# Nanobody variants against the archaeal large ribosomal subunit protein eL18

The target was the large ribosomal subunit protein eL18, from Archaea.

Target sequence: MVAVLVTRRSRQEARKMRQRRPTNPELLEAIGYLMKAGRQYQTPLWITIASFLGKSHRTRIVLNLGQVSRHVKEGEVVAVPGKVLGSGLPKEKLTIAAFKFSPRALVKVEKAGGRCIPFSRLVEENPRGTNVRLLR

Starting nanobody, numbered sequentially along its chain: DVQLVESGGGLVQAGGSLRLSCAASGFTVGDEVMFWGRQAPGKGREWVSGIGFDPSFTAYASSVKGRFTISRDNAKNTLYLQMNNLKPEDTALYYCARDDLEDGYVNLYWGQGTQVTVSS

Every structure and every effect on binding described here was computed by a structure prediction model, so each is a plausible guess and not a measurement.

## Round 1: V106E

V106, in the nanobody's CDR3, rested against L45 on a target helix and was changed to glutamate. By the model, the variant was far less likely to bind than the starting design, which remained the running best. No reliable pose emerged, probably because a charge is costly to bury against leucine.

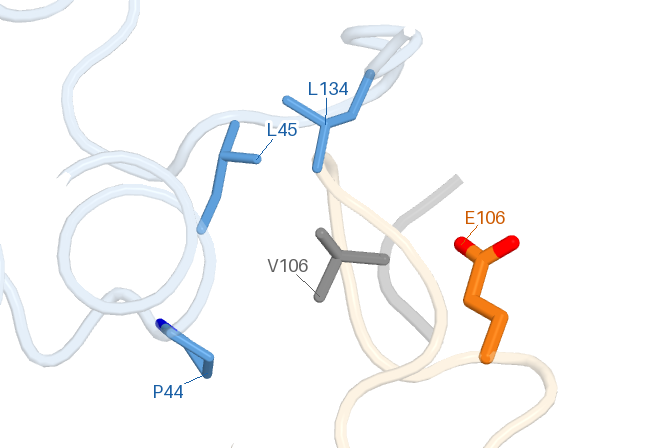
V106E overlaid on the earlier design's pose, with the old side chain in gray, the new one in orange and target residues P44, L45 and L134 in blue. These views use one predicted model apiece and draw its polar contacts as dashes; some don't hold up in repeat predictions, and the text doesn't count them.

## Round 2: Y105R

Arginine replaced CDR3 residue Y105, which hydrogen-bonded to the target's E76 and lay across N131, V132 and R133. The calculation favored the change, and it entered the running best.

R105 formed a salt bridge with E76 and a hydrogen bond to N131, which presumably outweighed its closeness to the positive R133. Elsewhere, the binder's framework residue W47 gained contacts with target G38 and P44, including a hydrogen bond to the G38 backbone, while binder L101 lost touch with target L134.

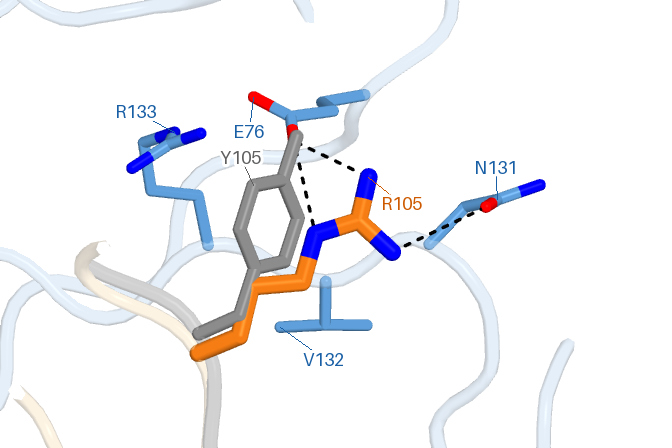
Y105R beside target residues E76, N131, V132 and R133.

## Round 3: V106E

The same glutamate was tried in the design carrying R105, where V106 still sat on target L45. It came out far behind in the prediction and was dropped. Again the model could not place the nanobody with confidence, suggesting that this nonpolar spot rejected the charge with either neighbor at 105.

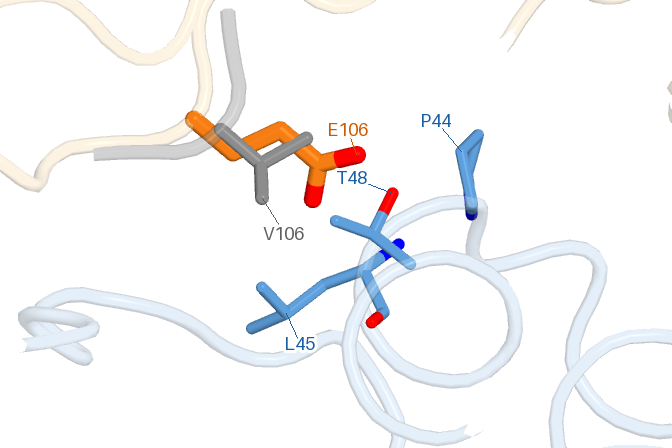
V106E with target residues P44, L45 and T48.

## Round 4: F57V

In CDR2, F57 covered a helical patch of the target made of I31, M35, A50 and S51. Changing it to valine was disfavored by the calculation, so phenylalanine stayed.

V57 reached only M35. Binder A59 also settled against M35, and binder D99 against target T48, but these additions apparently did not make up for the surface the ring had covered.

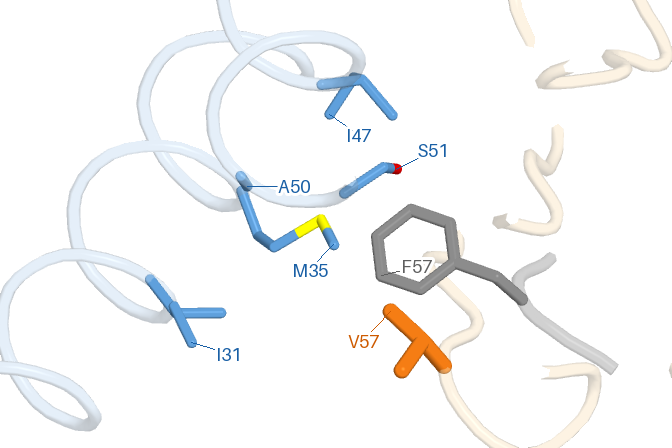
F57V facing target residues I31, M35, I47, A50 and S51.

## Round 5: F53Y

This change added a hydroxyl to CDR2 residue F53, whose ring lay against the target's S51, F52 and K55. The variant fell far behind the running best in the prediction. With no dependable pose to inspect, the cause was uncertain, though the hydroxyl may have lacked either room or a hydrogen-bonding partner.

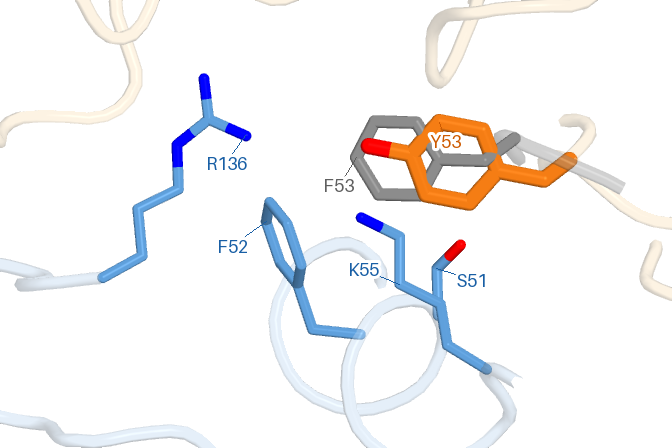
F53Y next to target residues S51, F52, K55 and R136.

## Round 6: F35Y, P55S, F57I and R105Y

Four changes came together. F35 in CDR1 touched target P44 and I47. In CDR2, P55 had no lasting contact and F57 covered the patch around target M35, while R105 in CDR3 paired with target E76. The calculation strongly disfavored the set, and none of it was kept.

The model found no convincing arrangement for the complex. A hydroxyl at a nonpolar contact, a looser CDR2, less coverage at 57 or the missing salt bridge could each have contributed.

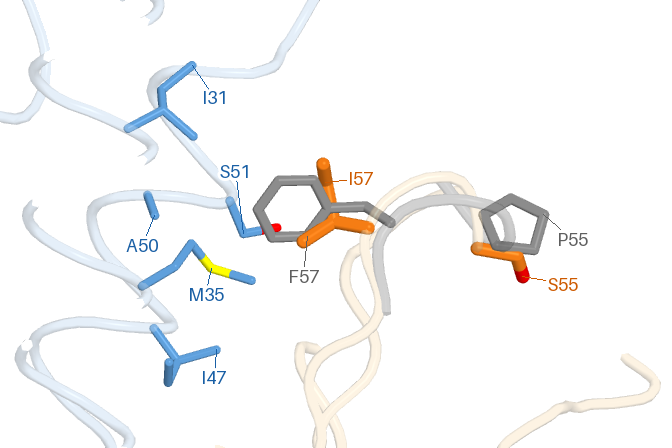
F57I and P55S overlaid on the earlier design's pose, with target residues I31, M35, I47, A50 and S51.

## Round 7: F57L, L101I, E102D and R105Y

F57, on the target's M35 patch, was changed along with three CDR3 residues. Of these, L101 touched target F52 and R136, E102 had no regular partner, and R105 bonded to target E76 and N131. The combination was more likely to bind, by the model, and became the running best.

L57 kept only M35, I101 kept only R136, and D102 remained free of steady contact. Y105 recovered its hydrogen bond to E76 and its seat on N131, V132 and R133. Binder D99 gained packing against target T48, while W47 gave up the contacts it had acquired in round 2. These shifts did not explain the gain, and no single change could be credited.

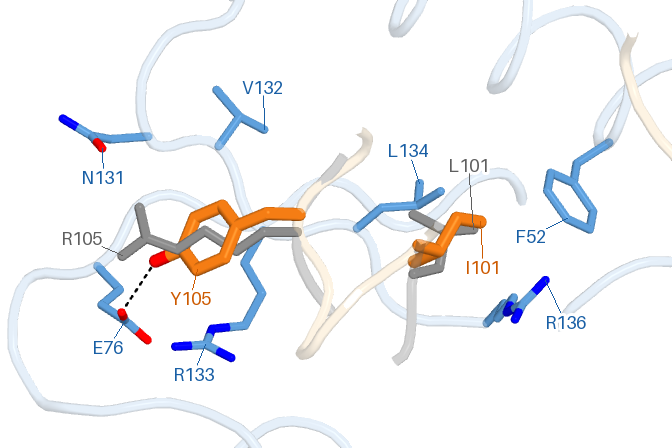
R105Y and L101I among target residues F52, E76, N131, V132, R133 and R136.

## Round 8: G52Q

Glutamine replaced G52, a CDR2 residue that only grazed the target's S51. The model rated this variant far less likely to bind, and the glycine was retained. The pose was uncertain; perhaps the loop passed too close to the target helix to admit a long side chain.

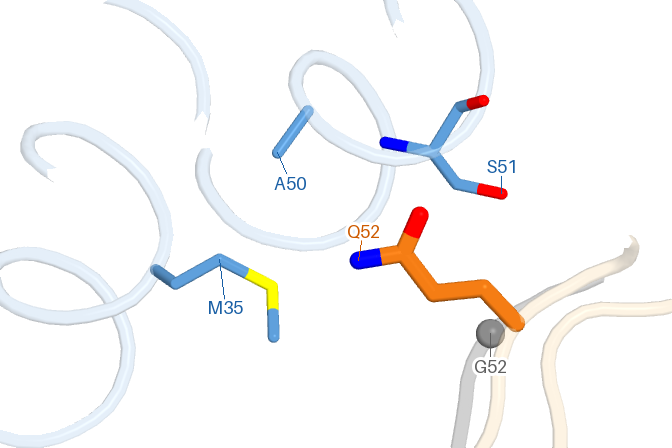
G52Q near target residues M35, A50 and S51.

## Round 9: F53P, S56G, A59G and D103R

In CDR2, F53 lay on target S51, F52 and K55, S56 had no persistent contact, and A59 brushed target M35, R39 and I47. In CDR3, D103 held target R133 through a salt bridge and a backbone hydrogen bond. Changing all four put the variant far behind in the prediction, and the running best stood.

No trustworthy complex was produced. Proline removed an aromatic contact, the glycines may have loosened CDR2, and arginine would have faced the like charge of R133, but their effects could not be separated.

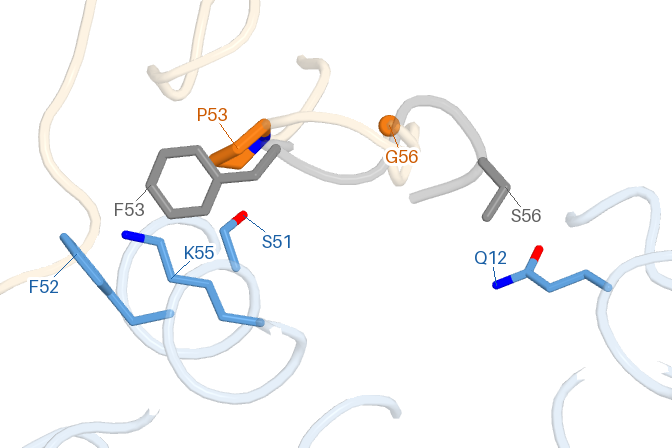
F53P and S56G overlaid on the earlier design's pose, with target residues Q12, S51, F52 and K55.

## Round 10: G104W

G104 in CDR3, which made a main-chain hydrogen bond with the backbone of L134 on a target strand, became tryptophan. The change was heavily disfavored by the calculation and was discarded. The model settled on no clear pose. Backbone pairing brings two chains close, so a large ring probably did not fit, or the loop needed glycine's freedom to bend.

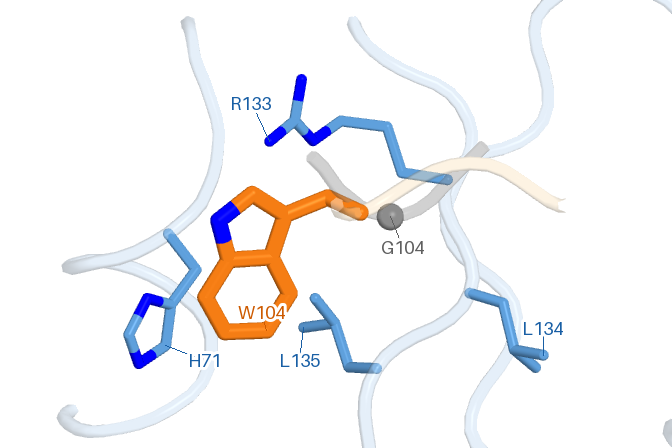
G104W with target residues H71, R133, L134 and L135.

## Round 11: D99G

CDR3 residue D99, which leaned on the target's T48 and hydrogen-bonded to it, was reduced to glycine. This variant came out ahead in the prediction and took over as the running best.

G99 made no lasting contact itself, but binder L57 now reached target I31, binder I101 met target F52, and binder D103 added a salt bridge to target K73. Removing a partly buried charge may have been worth more than its hydrogen bond, or glycine may have let the loops seat more closely.

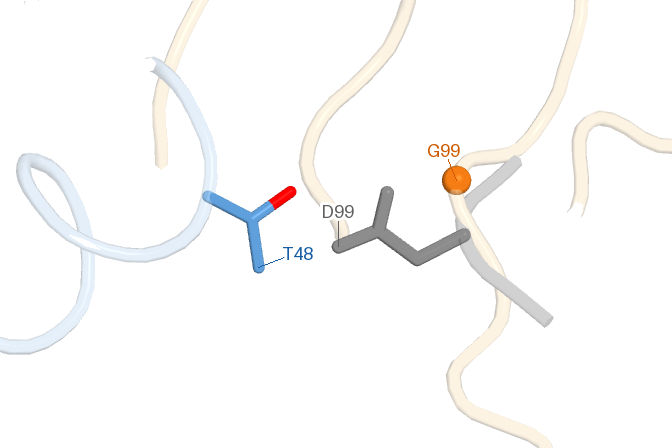
D99G beside target residue T48.

## Round 12: L57F, I101V, D103T and G104F

At this point L57 in CDR2 touched target I31 and M35. In CDR3, I101 lay against target T48, F52, L134 and R136, D103 paired with K73 and R133, and G104 bonded to the L134 backbone. With all four changed, binding was far less likely by the model, and the set was rejected.

There was no reliable pose. A ring at 104 was a natural suspect after round 10, although the loss of the D103 charge could also have mattered.

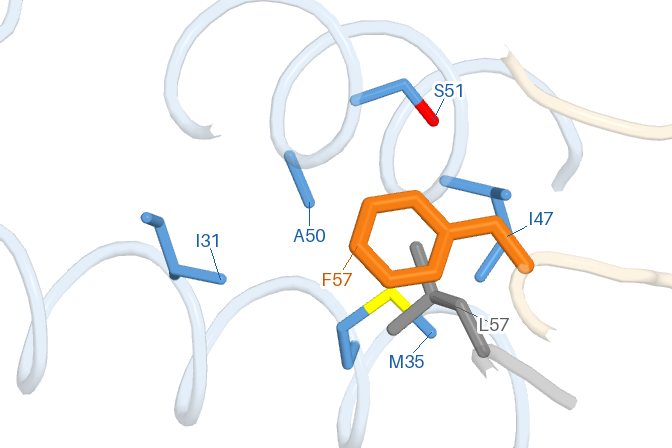
L57F facing target residues I31, M35, I47, A50 and S51.

## Round 13: F35I, F53E, L57Y and V106A

These changes spanned all three CDRs. On the target, F35 touched P44 and I47, F53 touched S51, F52 and K55, L57 touched I31 and M35, and V106 touched L45 and T48. The prediction placed the variant far behind the running best.

The nanobody could not be confidently positioned. Several hydrophobic contacts had been altered at once, with the exchange of a ring for a charge at 53 the most drastic chemically, though its share of the loss was unknown.

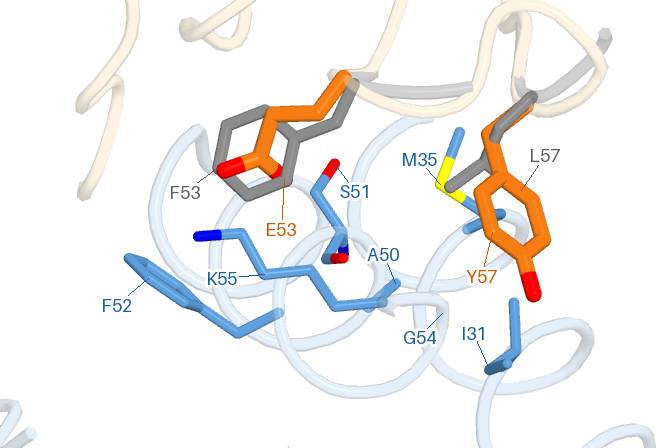
L57Y and F53E overlaid on the earlier design's pose, with target residues I31, M35, A50, S51, F52 and K55.

## Round 14: F35A, F53L, G104Y and V106D

Binder residues F35, F53 and V106, with the same contacts as in the previous round, were changed together with G104, the backbone partner of target L134. The calculation strongly disfavored the result, leaving the running best in place.

No credible pose was found. The set echoed two changes that had fared badly alone, an acid at 106 and a large ring at 104, and either might have been enough.

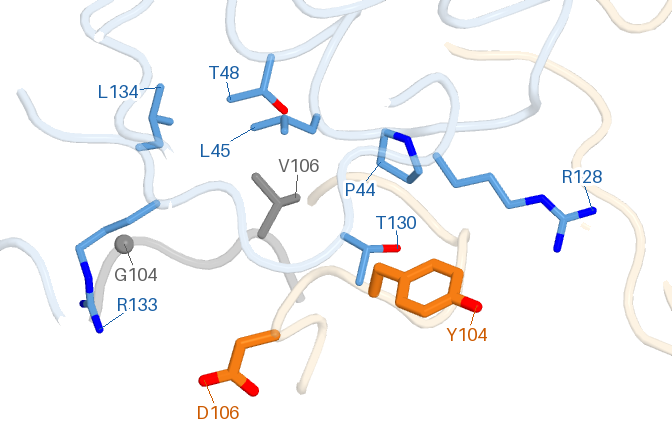
V106D and G104Y overlaid on the earlier design's pose, with target residues P44, L45, T48, R133 and L134.

## Round 15: F53N

Asparagine alone replaced F53, the CDR2 ring against target S51, F52 and K55. By the model, this made the nanobody much less likely to bind, and it was not carried forward. The complex was poorly defined, but a small polar amide would be a weak substitute for a phenyl ring. Taken with F53Y, this suggested a site sensitive to both shape and polarity.

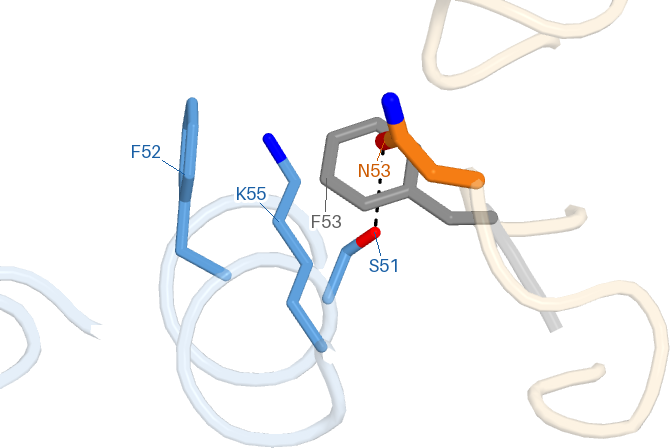
F53N next to target residues S51, F52 and K55.

## Round 16: L57S

L57, the CDR2 residue resting on target I31 and M35, was changed to serine. The variant came out far behind in the prediction, so leucine stayed.

S57 held no consistent contact with the target. As with valine in round 4, the side chain seemed too short to cover the patch, and its hydroxyl was also a poor match for these nonpolar residues.

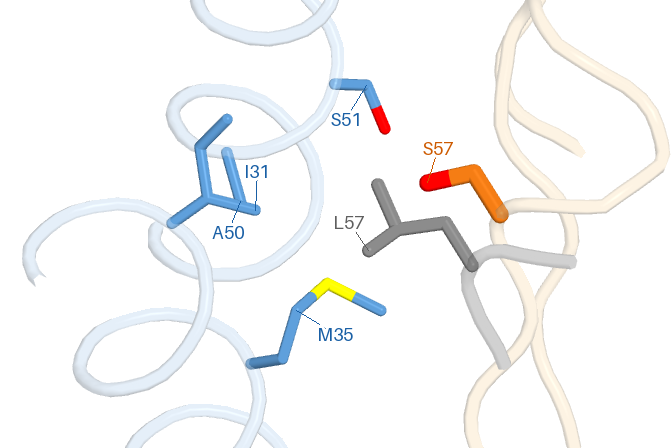
L57S facing target residues I31, M35, A50 and S51.

## Round 17: F35V

Valine replaced F35, the CDR1 residue lying against target P44 and I47. The calculation favored this variant, making it the running best.

V35 had no steady contact with the target. Binder F53 gained a backbone hydrogen bond to target S51, while binder L57 and Y105 lost their packing against target I31 and E76, respectively. The contacts did not clearly account for the gain, although removing the ring may have let the nanobody sit a little differently.

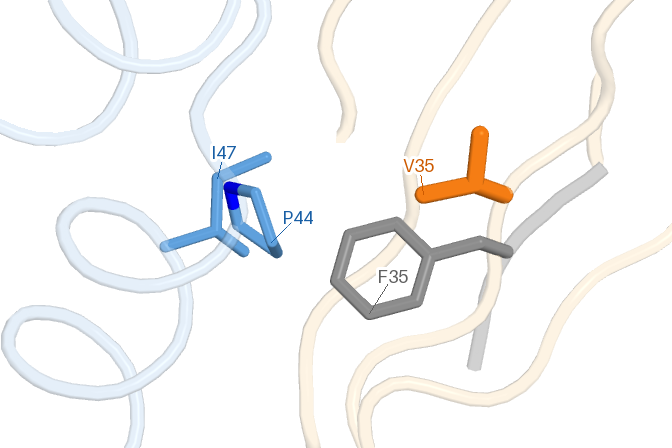
F35V with target residues P44 and I47.

## The best design and what the target wants

The round 17 variant was the best overall, differing from the start by F35V, F57L, D99G, L101I and E102D. By the model it was far more likely to bind than the starting design, and its interface was predicted with confidence.

Final sequence: DVQLVESGGGLVQAGGSLRLSCAASGFTVGDEVMVWGRQAPGKGREWVSGIGFDPSLTAYASSVKGRFTISRDNAKNTLYLQMNNLKPEDTALYYCARGDIDDGYVNLYWGQGTQVTVSS

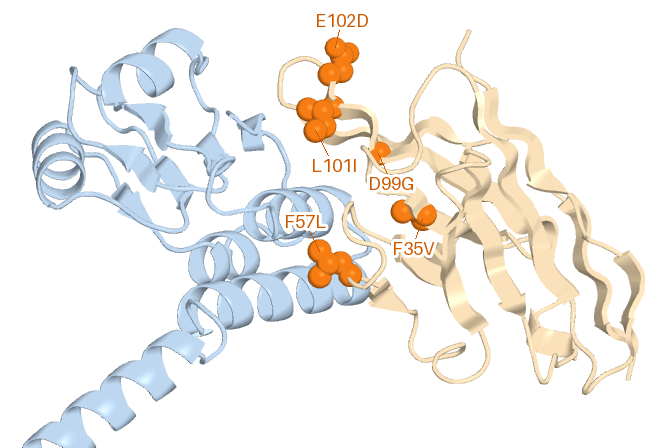
The whole final complex, with the target in pale blue, the binder in pale orange and the side chains that differ from the start as orange spheres.

Against the target's helices, the predictions favored a largely hydrophobic binder surface. That meant phenylalanine at 53 against target S51, F52 and K55, a sizable nonpolar residue such as leucine or phenylalanine at 57 over target M35, and valine at 106 against target P44, L45 and T48. Binder V33, W47, A59, I101 and L108 completed this surface, though none was tested alone.

Along the target's strand, the favored designs kept glycine at 104 for backbone pairing with target L134, and aspartate at 103 opposite target R133. Position 105 accepted either of two residues able to bond to target E76: arginine came out ahead in the only direct comparison, while tyrosine returned as part of a favored combination.

The calculation disfavored an acid at 106, bulk at 52 or 104, tyrosine or asparagine at 53, and short side chains at 57. Yet it preferred valine at 35 and glycine at 99 to the larger residues that had touched the target, so a side chain's contact with eL18 was not in itself a reason to keep it.